# Reshaping a minibinder against a DUF306 protein

The target was a DUF306 domain-containing protein from Prevotellaceae: MKNLSLIIASALAICSCSTPKTIGQATDLNGEWDIVEVNGKVVDTTKTEARPFIGFETSKNNVYGCAGCNNITGTMKLNTSRQTLDLSQVGATMMLCHDMTTEQSVLDALGHVKGYKATGEGRVDLTDNSGKTVLSLQKAK

The starting design was a 64-residue minibinder: SRRRRYEKFRVDYRDADGNEMEMPILVPINEEAELELDGYHFYLFAEIEDGEPVLYVRAEKLPD

Structure prediction before any mutation:
């Protein structure tokens, strides 16, 4: 007796394979970044000869940019999985400008950089070996 | 005072260990720039020739 058809409404379920949220994704340093703060002090670009910025070429570990008066260039040591960054091999030109105070602060801070962290959309802080922010960057448009 | 005009150049050189290096650098137009890097003293001068930026480079090896 009895053929019963069972319709199993398995929710096929649509497997909501929600992709796990990507956590702590690598900050892409590649490109140009305005230097907006040095050791917590806002940069006054009305006083610098040129706009202070750092350009990173992460595929070649090159650095270029402007400290406010002089231009910088050199090789960085970058580890994106550990978020470490060493800028101690970056050099600068030797020009004179009316205001040298901003660039002296920028160049001093560059020598202390050991790491970096994202701090918001288009924002990165460069940090020293204790994790203290020494430069704050904004992605250039 | 006017802000400087810069152009980006790439300078190829060898470091103190003999590795091939590439130096991307902004150089002011019509003004000499100098820097010390990797055991060299560089002299850089850029100008516009026929609408194109041109870089002249001289390097002196620093003493050990």
């Amino acid at each position: 007796m009895k053929n019963l058809s069972l319709i199993i409404a398995s929710a096929l379920a649509i497997c909501s394979c929600s992709t796990p949220k990507t956590i702590g994704q690598a900050t892409d340093l590649n490109g140009e970044w305005d230097i907006v703060e040095v050791n917590g002090k806002v940069v006054d670009t009305t006083k610098t000869e040129a706009r202070p910025f750092i350009g990173f070429e992460t595929s070649k570990n090159n650095v270029y940019g402007c400290a406010g008066c002089n231009n910088i260039t050199g090789t960085m040591k970058l580890n994106t999985s550990r978020q470490t960054l060493d800028l101690s091999q970056v050099g600068a030109t030797m020009m004179l400008c009316h205001d040298m105070t901003t660039e002296q602060s920028v160049l001093d801070a560059l020598g202390h950089v050991k790491g970096y962290k994202a701090t918001g959309e288009g924002r990165v802080d460069l940090t020293d070996n204790s994790g203290k922010t020494v430069l704050s960057l904004q992605k250039a448009k | 005072s006017r802000r400087r005009r810069y152009e980006k150049f790439r300078v190829d050189y060898r470091d103190a260990d003999g590795n091939e290096m590439e130096m991307p650098i902004l150089v002011p137009i019509n003004e000499e720039a100098e820097l010390e890097l990797d055991g060299y003293h560089f002299y850089l001068f850029a100008e516009i020739e026929d609408g194109e930026p041109v870089l002249y480079v001289r390097a002196e090896k620093l003493p050990d």

All structures and effects on binding here are a prediction model's informed guesses, not measurements. Residues belong to the binder unless labelled as the target's.

The binder's second strand lay along the target, with Pro24 and Leu26 making backbone hydrogen bonds to target Thr73 and Asn71, and Leu26 resting against target Phe53. Arg4 formed a salt bridge with target Glu49, as did Lys8 and Arg10 with target Glu57. Each round mutated the best design so far, called the template.

## Round 1

Tryptophan in place of Glu22 and tyrosine in place of both Leu26 and His41 were flagged for a large predicted affinity loss. No reliable pose emerged. Removing Glu22 eliminated the charge that paired with target Lys60, and Tyr26 may have been too bulky beside target Phe53.

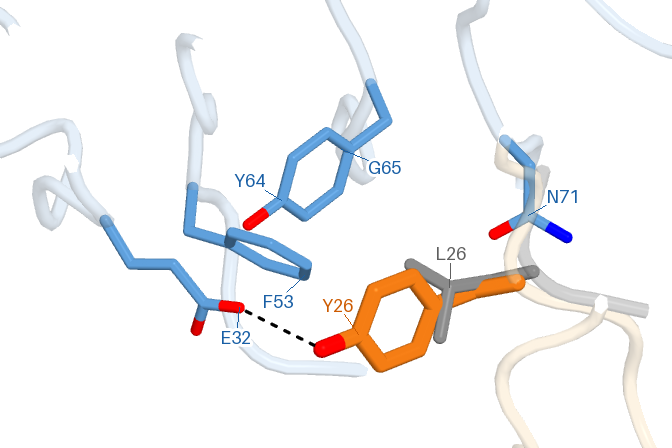
Tyrosine (orange) in place of Leu26 (gray), with target residues including Phe53, Tyr64 and Asn71 in blue. These views use one predicted model apiece and draw its polar contacts as dashes; the discussion ignores those that don't recur across predictions.

## Round 2

With alanine in place of Arg4, glutamate in place of Met21, proline in place of Val27 and asparagine in place of Leu37, the computed verdict was severe impairment. The binder's placement became uncertain. Alanine could not form the salt bridge to target Glu49, and proline, lacking a backbone NH, may have disrupted the second strand.

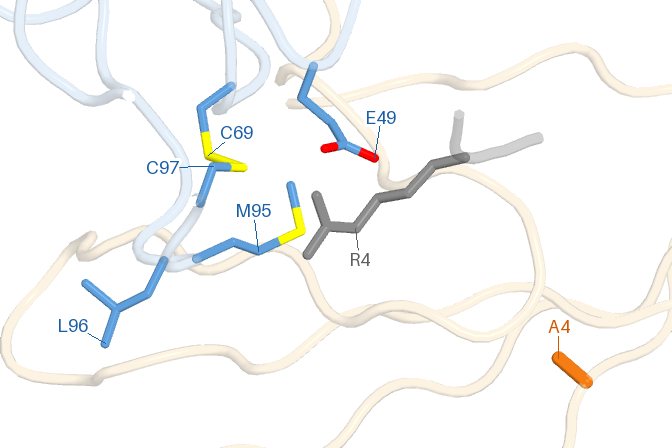
Alanine in place of Arg4, overlaid on the template's pose near target Glu49 and Met95.

## Round 3

With glutamate in place of Arg4, tyrosine in place of Met23, leucine in place of Ile25 and aspartate in place of Pro28, the binder was predicted to hold the target far less firmly. No convincing complex formed. Glu4 plausibly repelled target Glu49, while Asp28 put charge where proline had met the nonpolar target Met95.

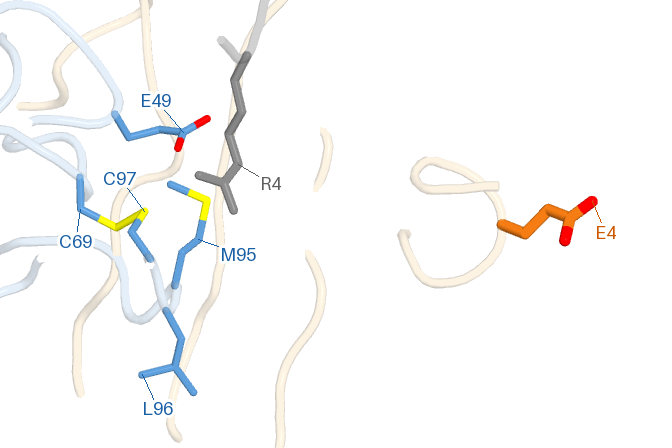
Glutamate in place of Arg4, overlaid on the template's pose near target Glu49 and Met95.

## Round 4

The variant with glutamine in place of Arg10, Glu22 and Glu34, and phenylalanine in place of Leu26, was expected to bind much less tightly. Its pose was unresolved. Neutral glutamines could not preserve the salt bridges to target Glu57 and Lys60, and the ring may have crowded target Phe53.

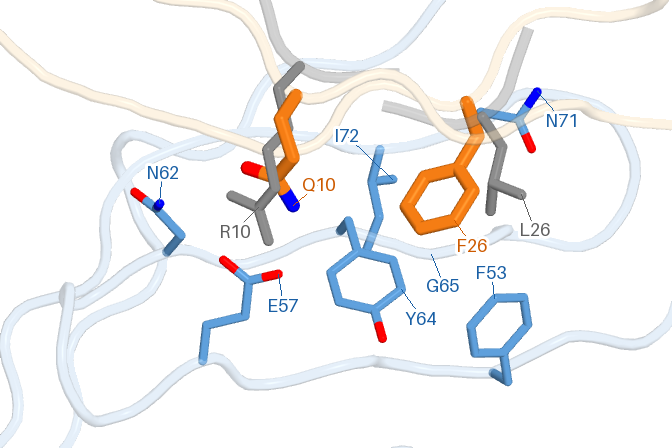
Phenylalanine in place of Leu26 and glutamine in place of Arg10, overlaid near target Phe53 and Glu57.

## Round 5

Isoleucine in place of Arg3 and Leu26, valine in place of Lys8 and leucine in place of Pro28 sent predicted binding sharply down, leaving no dependable pose. The new side chains could replace neither Arg3's hydrogen bonds to the target backbone nor Lys8's salt bridge, which may explain the drop.

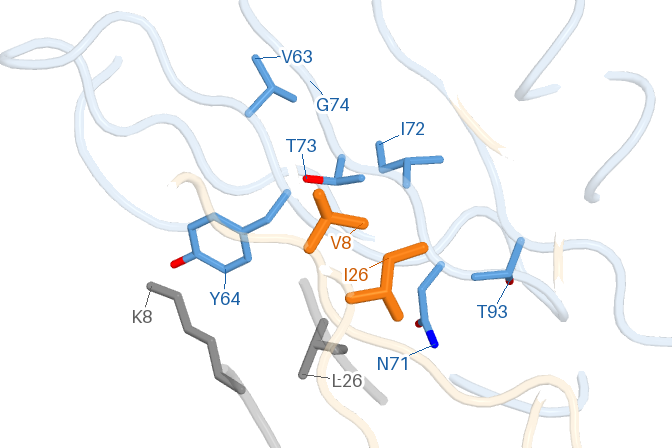
Isoleucine in place of Leu26 and valine in place of Lys8, overlaid near target Tyr64 and Asn71.

## Round 6

Histidine in place of Leu26, leucine in place of Glu31, asparagine in place of Glu34 and methionine in place of Glu36 were flagged for a steep predicted affinity loss. The new contacts were uncertain, but polar histidine probably suited target Phe53 less well than leucine had.

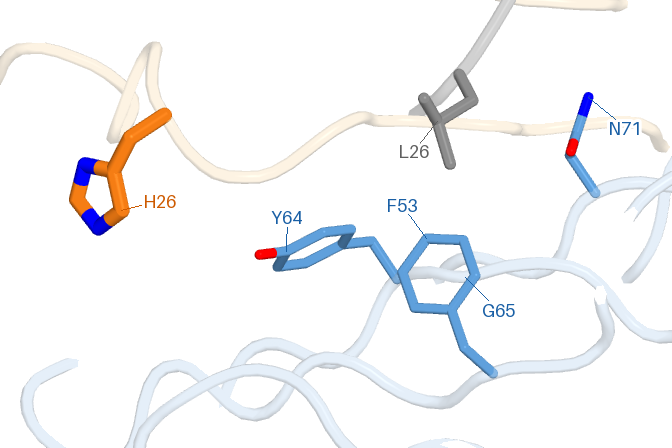
Histidine in place of Leu26, overlaid near target Phe53, Tyr64 and Asn71.

## Round 7

With proline in place of Arg2, isoleucine in place of Val11 and Pro24, and valine in place of Arg14, the computed verdict was improvement. This became the template.

Of the four, only Ile24 touched the target steadily. It kept proline's contacts with target Asn62, Tyr64 and Thr73 and also reached target Glu57, suggesting that the larger side chain covered this surface better. Lys8 switched its salt bridge from target Glu57 to target Glu32, and Arg4 lost a backbone hydrogen bond.

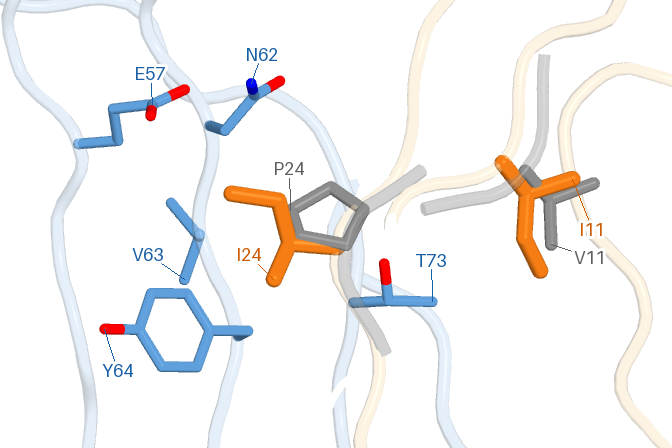
Isoleucine in place of Pro24 and Val11, with target Glu57, Asn62 and Tyr64.

## Round 8

With isoleucine in place of Leu26, methionine in place of Glu34 and Leu35, and valine in place of Leu37, the modelled binder held on far less firmly and found no clear pose. Leu26 had nestled against target Phe53, Tyr64 and Asn71, and Leu35 against target Thr93. Both replacements were hydrophobic too, so shape may have mattered.

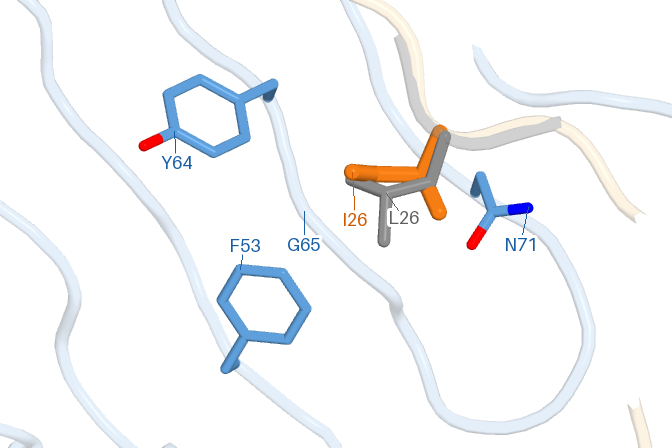
Isoleucine in place of Leu26, overlaid near target Phe53, Tyr64 and Asn71.

## Round 9

The variant with serine in place of Met21, alanine in place of Ile25 and lysine in place of Glu34 was expected to bind less tightly. Lys34 kept the backbone bond to target Met94, but small Ala25 only grazed target Thr73, a plausible cost. The pose shifted, and new first-strand contacts with target Leu12 through Ile14 apparently did not compensate.

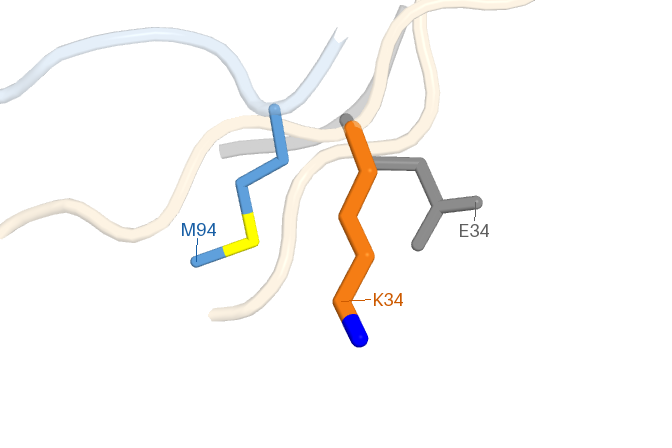
Lysine in place of Glu34 beside target Met94, with the template overlaid on the new pose.

## Round 10

Proline in place of Ala16, leucine in place of Ile25, tyrosine in place of Leu37 and aspartate in place of Arg58 sent predicted binding up, and all were carried forward.

Where isoleucine had leaned only on target Thr73, Leu25 also reached target Asn71 and Thr93. Tyr37 turned a glancing contact into packing against target Thr73 and Gly74. Glu22 gained a hydrogen bond to target Asn62, and Leu35 reached target Thr73 and Ala92. Fuller packing likely helped, since Pro16 and Asp58 made no lasting target contact.

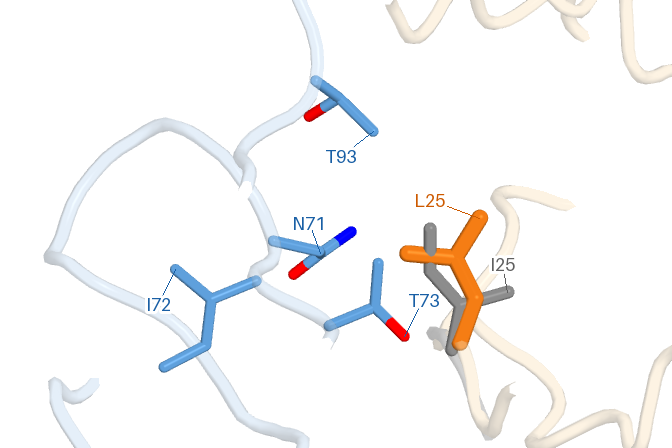
Leucine in place of Ile25, with target Asn71, Thr73 and Thr93.

## Round 11

Glutamate in place of Asp12 and arginine in place of Met21 and Glu36 were flagged for a predicted affinity gain, giving a new template.

Unlike the aspartate, Glu12 paired backbone to backbone with target Ser10. Lys8 now did likewise with target Ile14, and Phe9 met target Leu12. Arg21 made no steady contact, and Arg36 lay against target Met94 as glutamate had. The added strand pairing may explain the gain, though the contacts did not show why these side chains encouraged it.

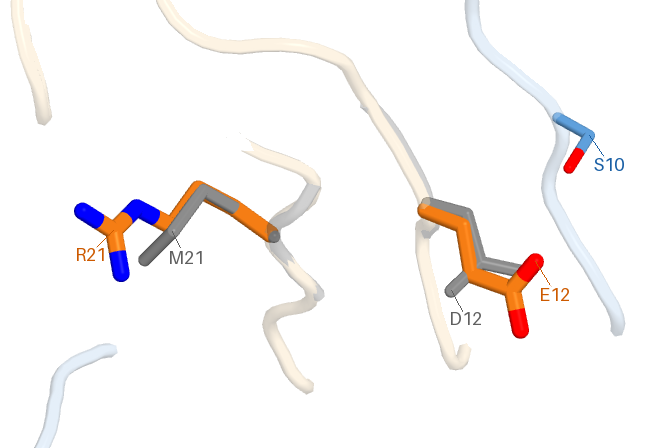
Glutamate in place of Asp12 and arginine in place of Met21, with target Ser10 and the previous template overlaid on the new pose.

## Round 12

With lysine in place of Arg3 and Leu35, and tryptophan in place of Phe9, the computed verdict was severe impairment, without a trustworthy pose. Lys35 may have buried a charge against target Thr73, Ala92 and Thr93, and tryptophan may have crowded target Leu12 and Ala13.

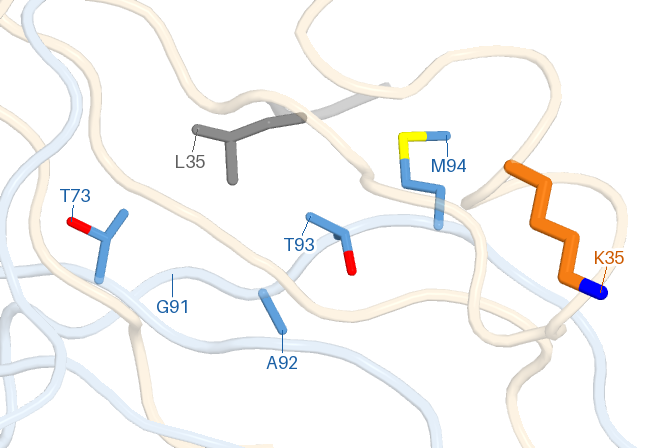
Lysine in place of Leu35, overlaid near target Thr73, Ala92 and Thr93.

## Round 13

With glutamine in place of Lys8, methionine in place of Tyr13 and histidine in place of Ile24, the binder was predicted to hold on far less firmly. It could not be placed reliably. Glutamine lacked the charge to pair with target Glu32, and histidine probably fitted poorly against target Ile14 and Tyr64.

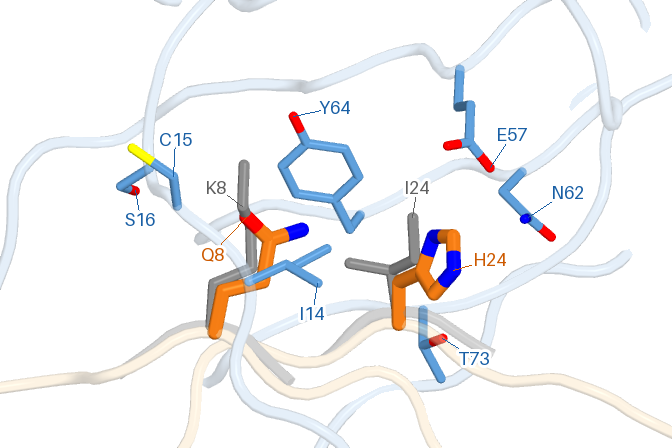
Glutamine in place of Lys8 and histidine in place of Ile24, overlaid near target Ile14 and Tyr64.

## Round 14

The variant with tyrosine in place of Glu12, lysine in place of Ile24, methionine in place of Leu26 and leucine in place of Tyr37 was expected to bind much less tightly. Met26 kept leucine's contacts, and Lys24 gained a salt bridge to target Glu57 but lost touch with target Ile14. Backbone bonds to target Ser10 and Ile14 vanished, and Leu37 only brushed the surface. These losses seemingly outweighed the new charge pair.

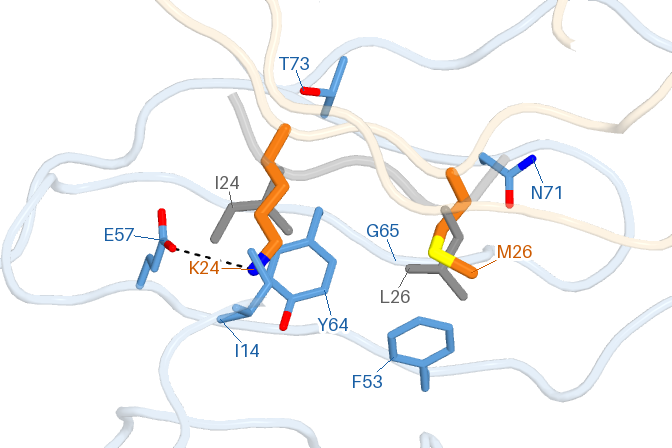
Lysine in place of Ile24 and methionine in place of Leu26, with target Ile14, Phe53 and Glu57.

## Round 15

Glutamine in place of Lys8, Ile11 and Leu25, and aspartate in place of Glu60, sent predicted binding far down, with no credible pose. Besides removing Lys8's charge, the mutations put polar amides where hydrophobic side chains had met target Ala11 and Thr73, probably loosening both strands' packing.

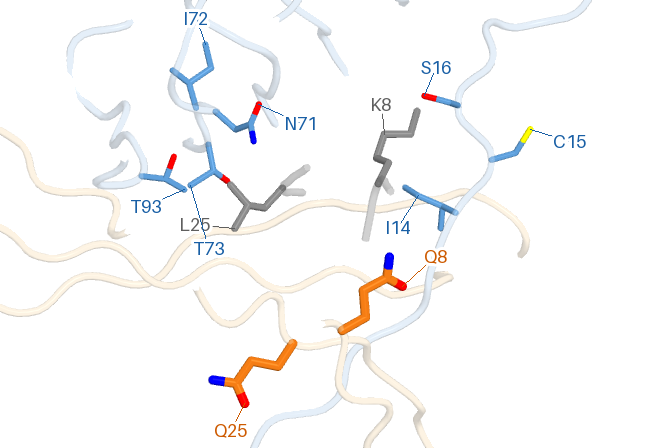
Glutamine in place of Lys8 and Leu25, overlaid near target Ile14, Asn71 and Thr73.

## Round 16

Leucine in place of Phe9, phenylalanine in place of Arg10, glutamine in place of Ile11 and threonine in place of Lys61 were flagged for a large predicted affinity loss. The complex was poorly defined. Phe10 could not bridge to target Glu57, and changing three consecutive residues may have unsettled the strand along target Ala11 through Ile14.

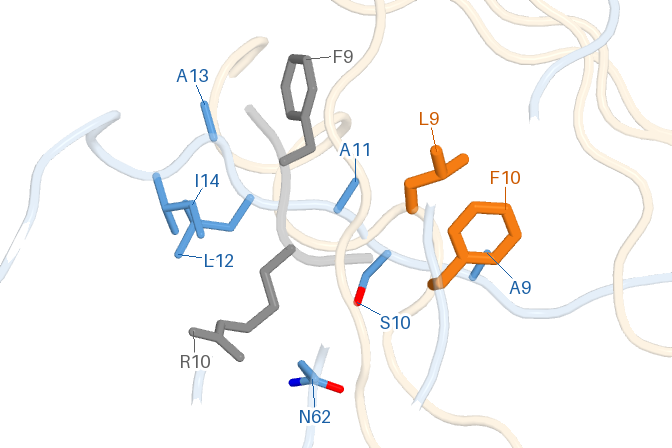
Phenylalanine in place of Arg10 and leucine in place of Phe9, overlaid near target Ala9 through Ile14.

## What the target wanted

The best design came from round 11, combined the mutations of rounds 7, 10 and 11, and was predicted to bind far better than the start: SPRRRYEKFRIEYVDPDGNEREMILLVPINEEAELRYDGYHFYLFAEIEDGEPVLYVDAEKLPD

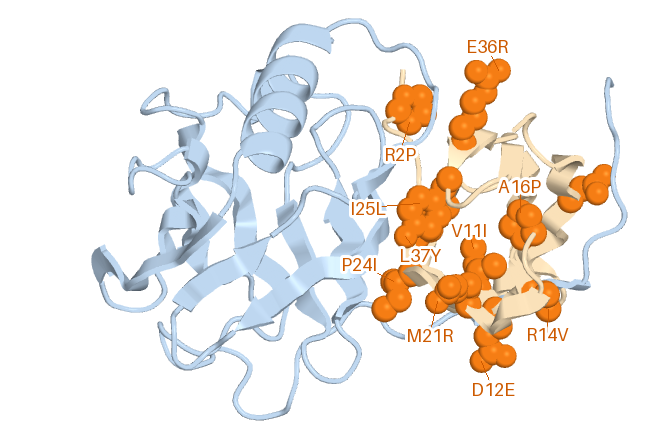
The final complex, with the target pale blue, the binder pale orange and side chains that differ from the start as orange spheres.

Mutations always came in groups, so single-position preferences are inferences. The predictions favored an aliphatic second strand, with Ile24, Leu25 and Leu26 covering target Tyr64, Thr73, Asn71 and Phe53. Beside it, they favored hydrophobic Leu35 and aromatic Tyr37 around target Thr73, and a backbone bond from position 34 to target Met94.

They also favored a first strand paired with target Ile8 through Ile14, with Phe9, Ile11 and Tyr13 supplying nonpolar surface. Positive side chains at positions 4, 8 and 10 met target Glu49, Glu32 and Glu57, while Glu22 met target Lys60.

The predictions disfavored variants that removed these charges, shrank position 25, or put polar side chains at 11, 24, 25 or 35. Every variant that replaced Leu26, even with isoleucine or methionine, was predicted to fare far worse.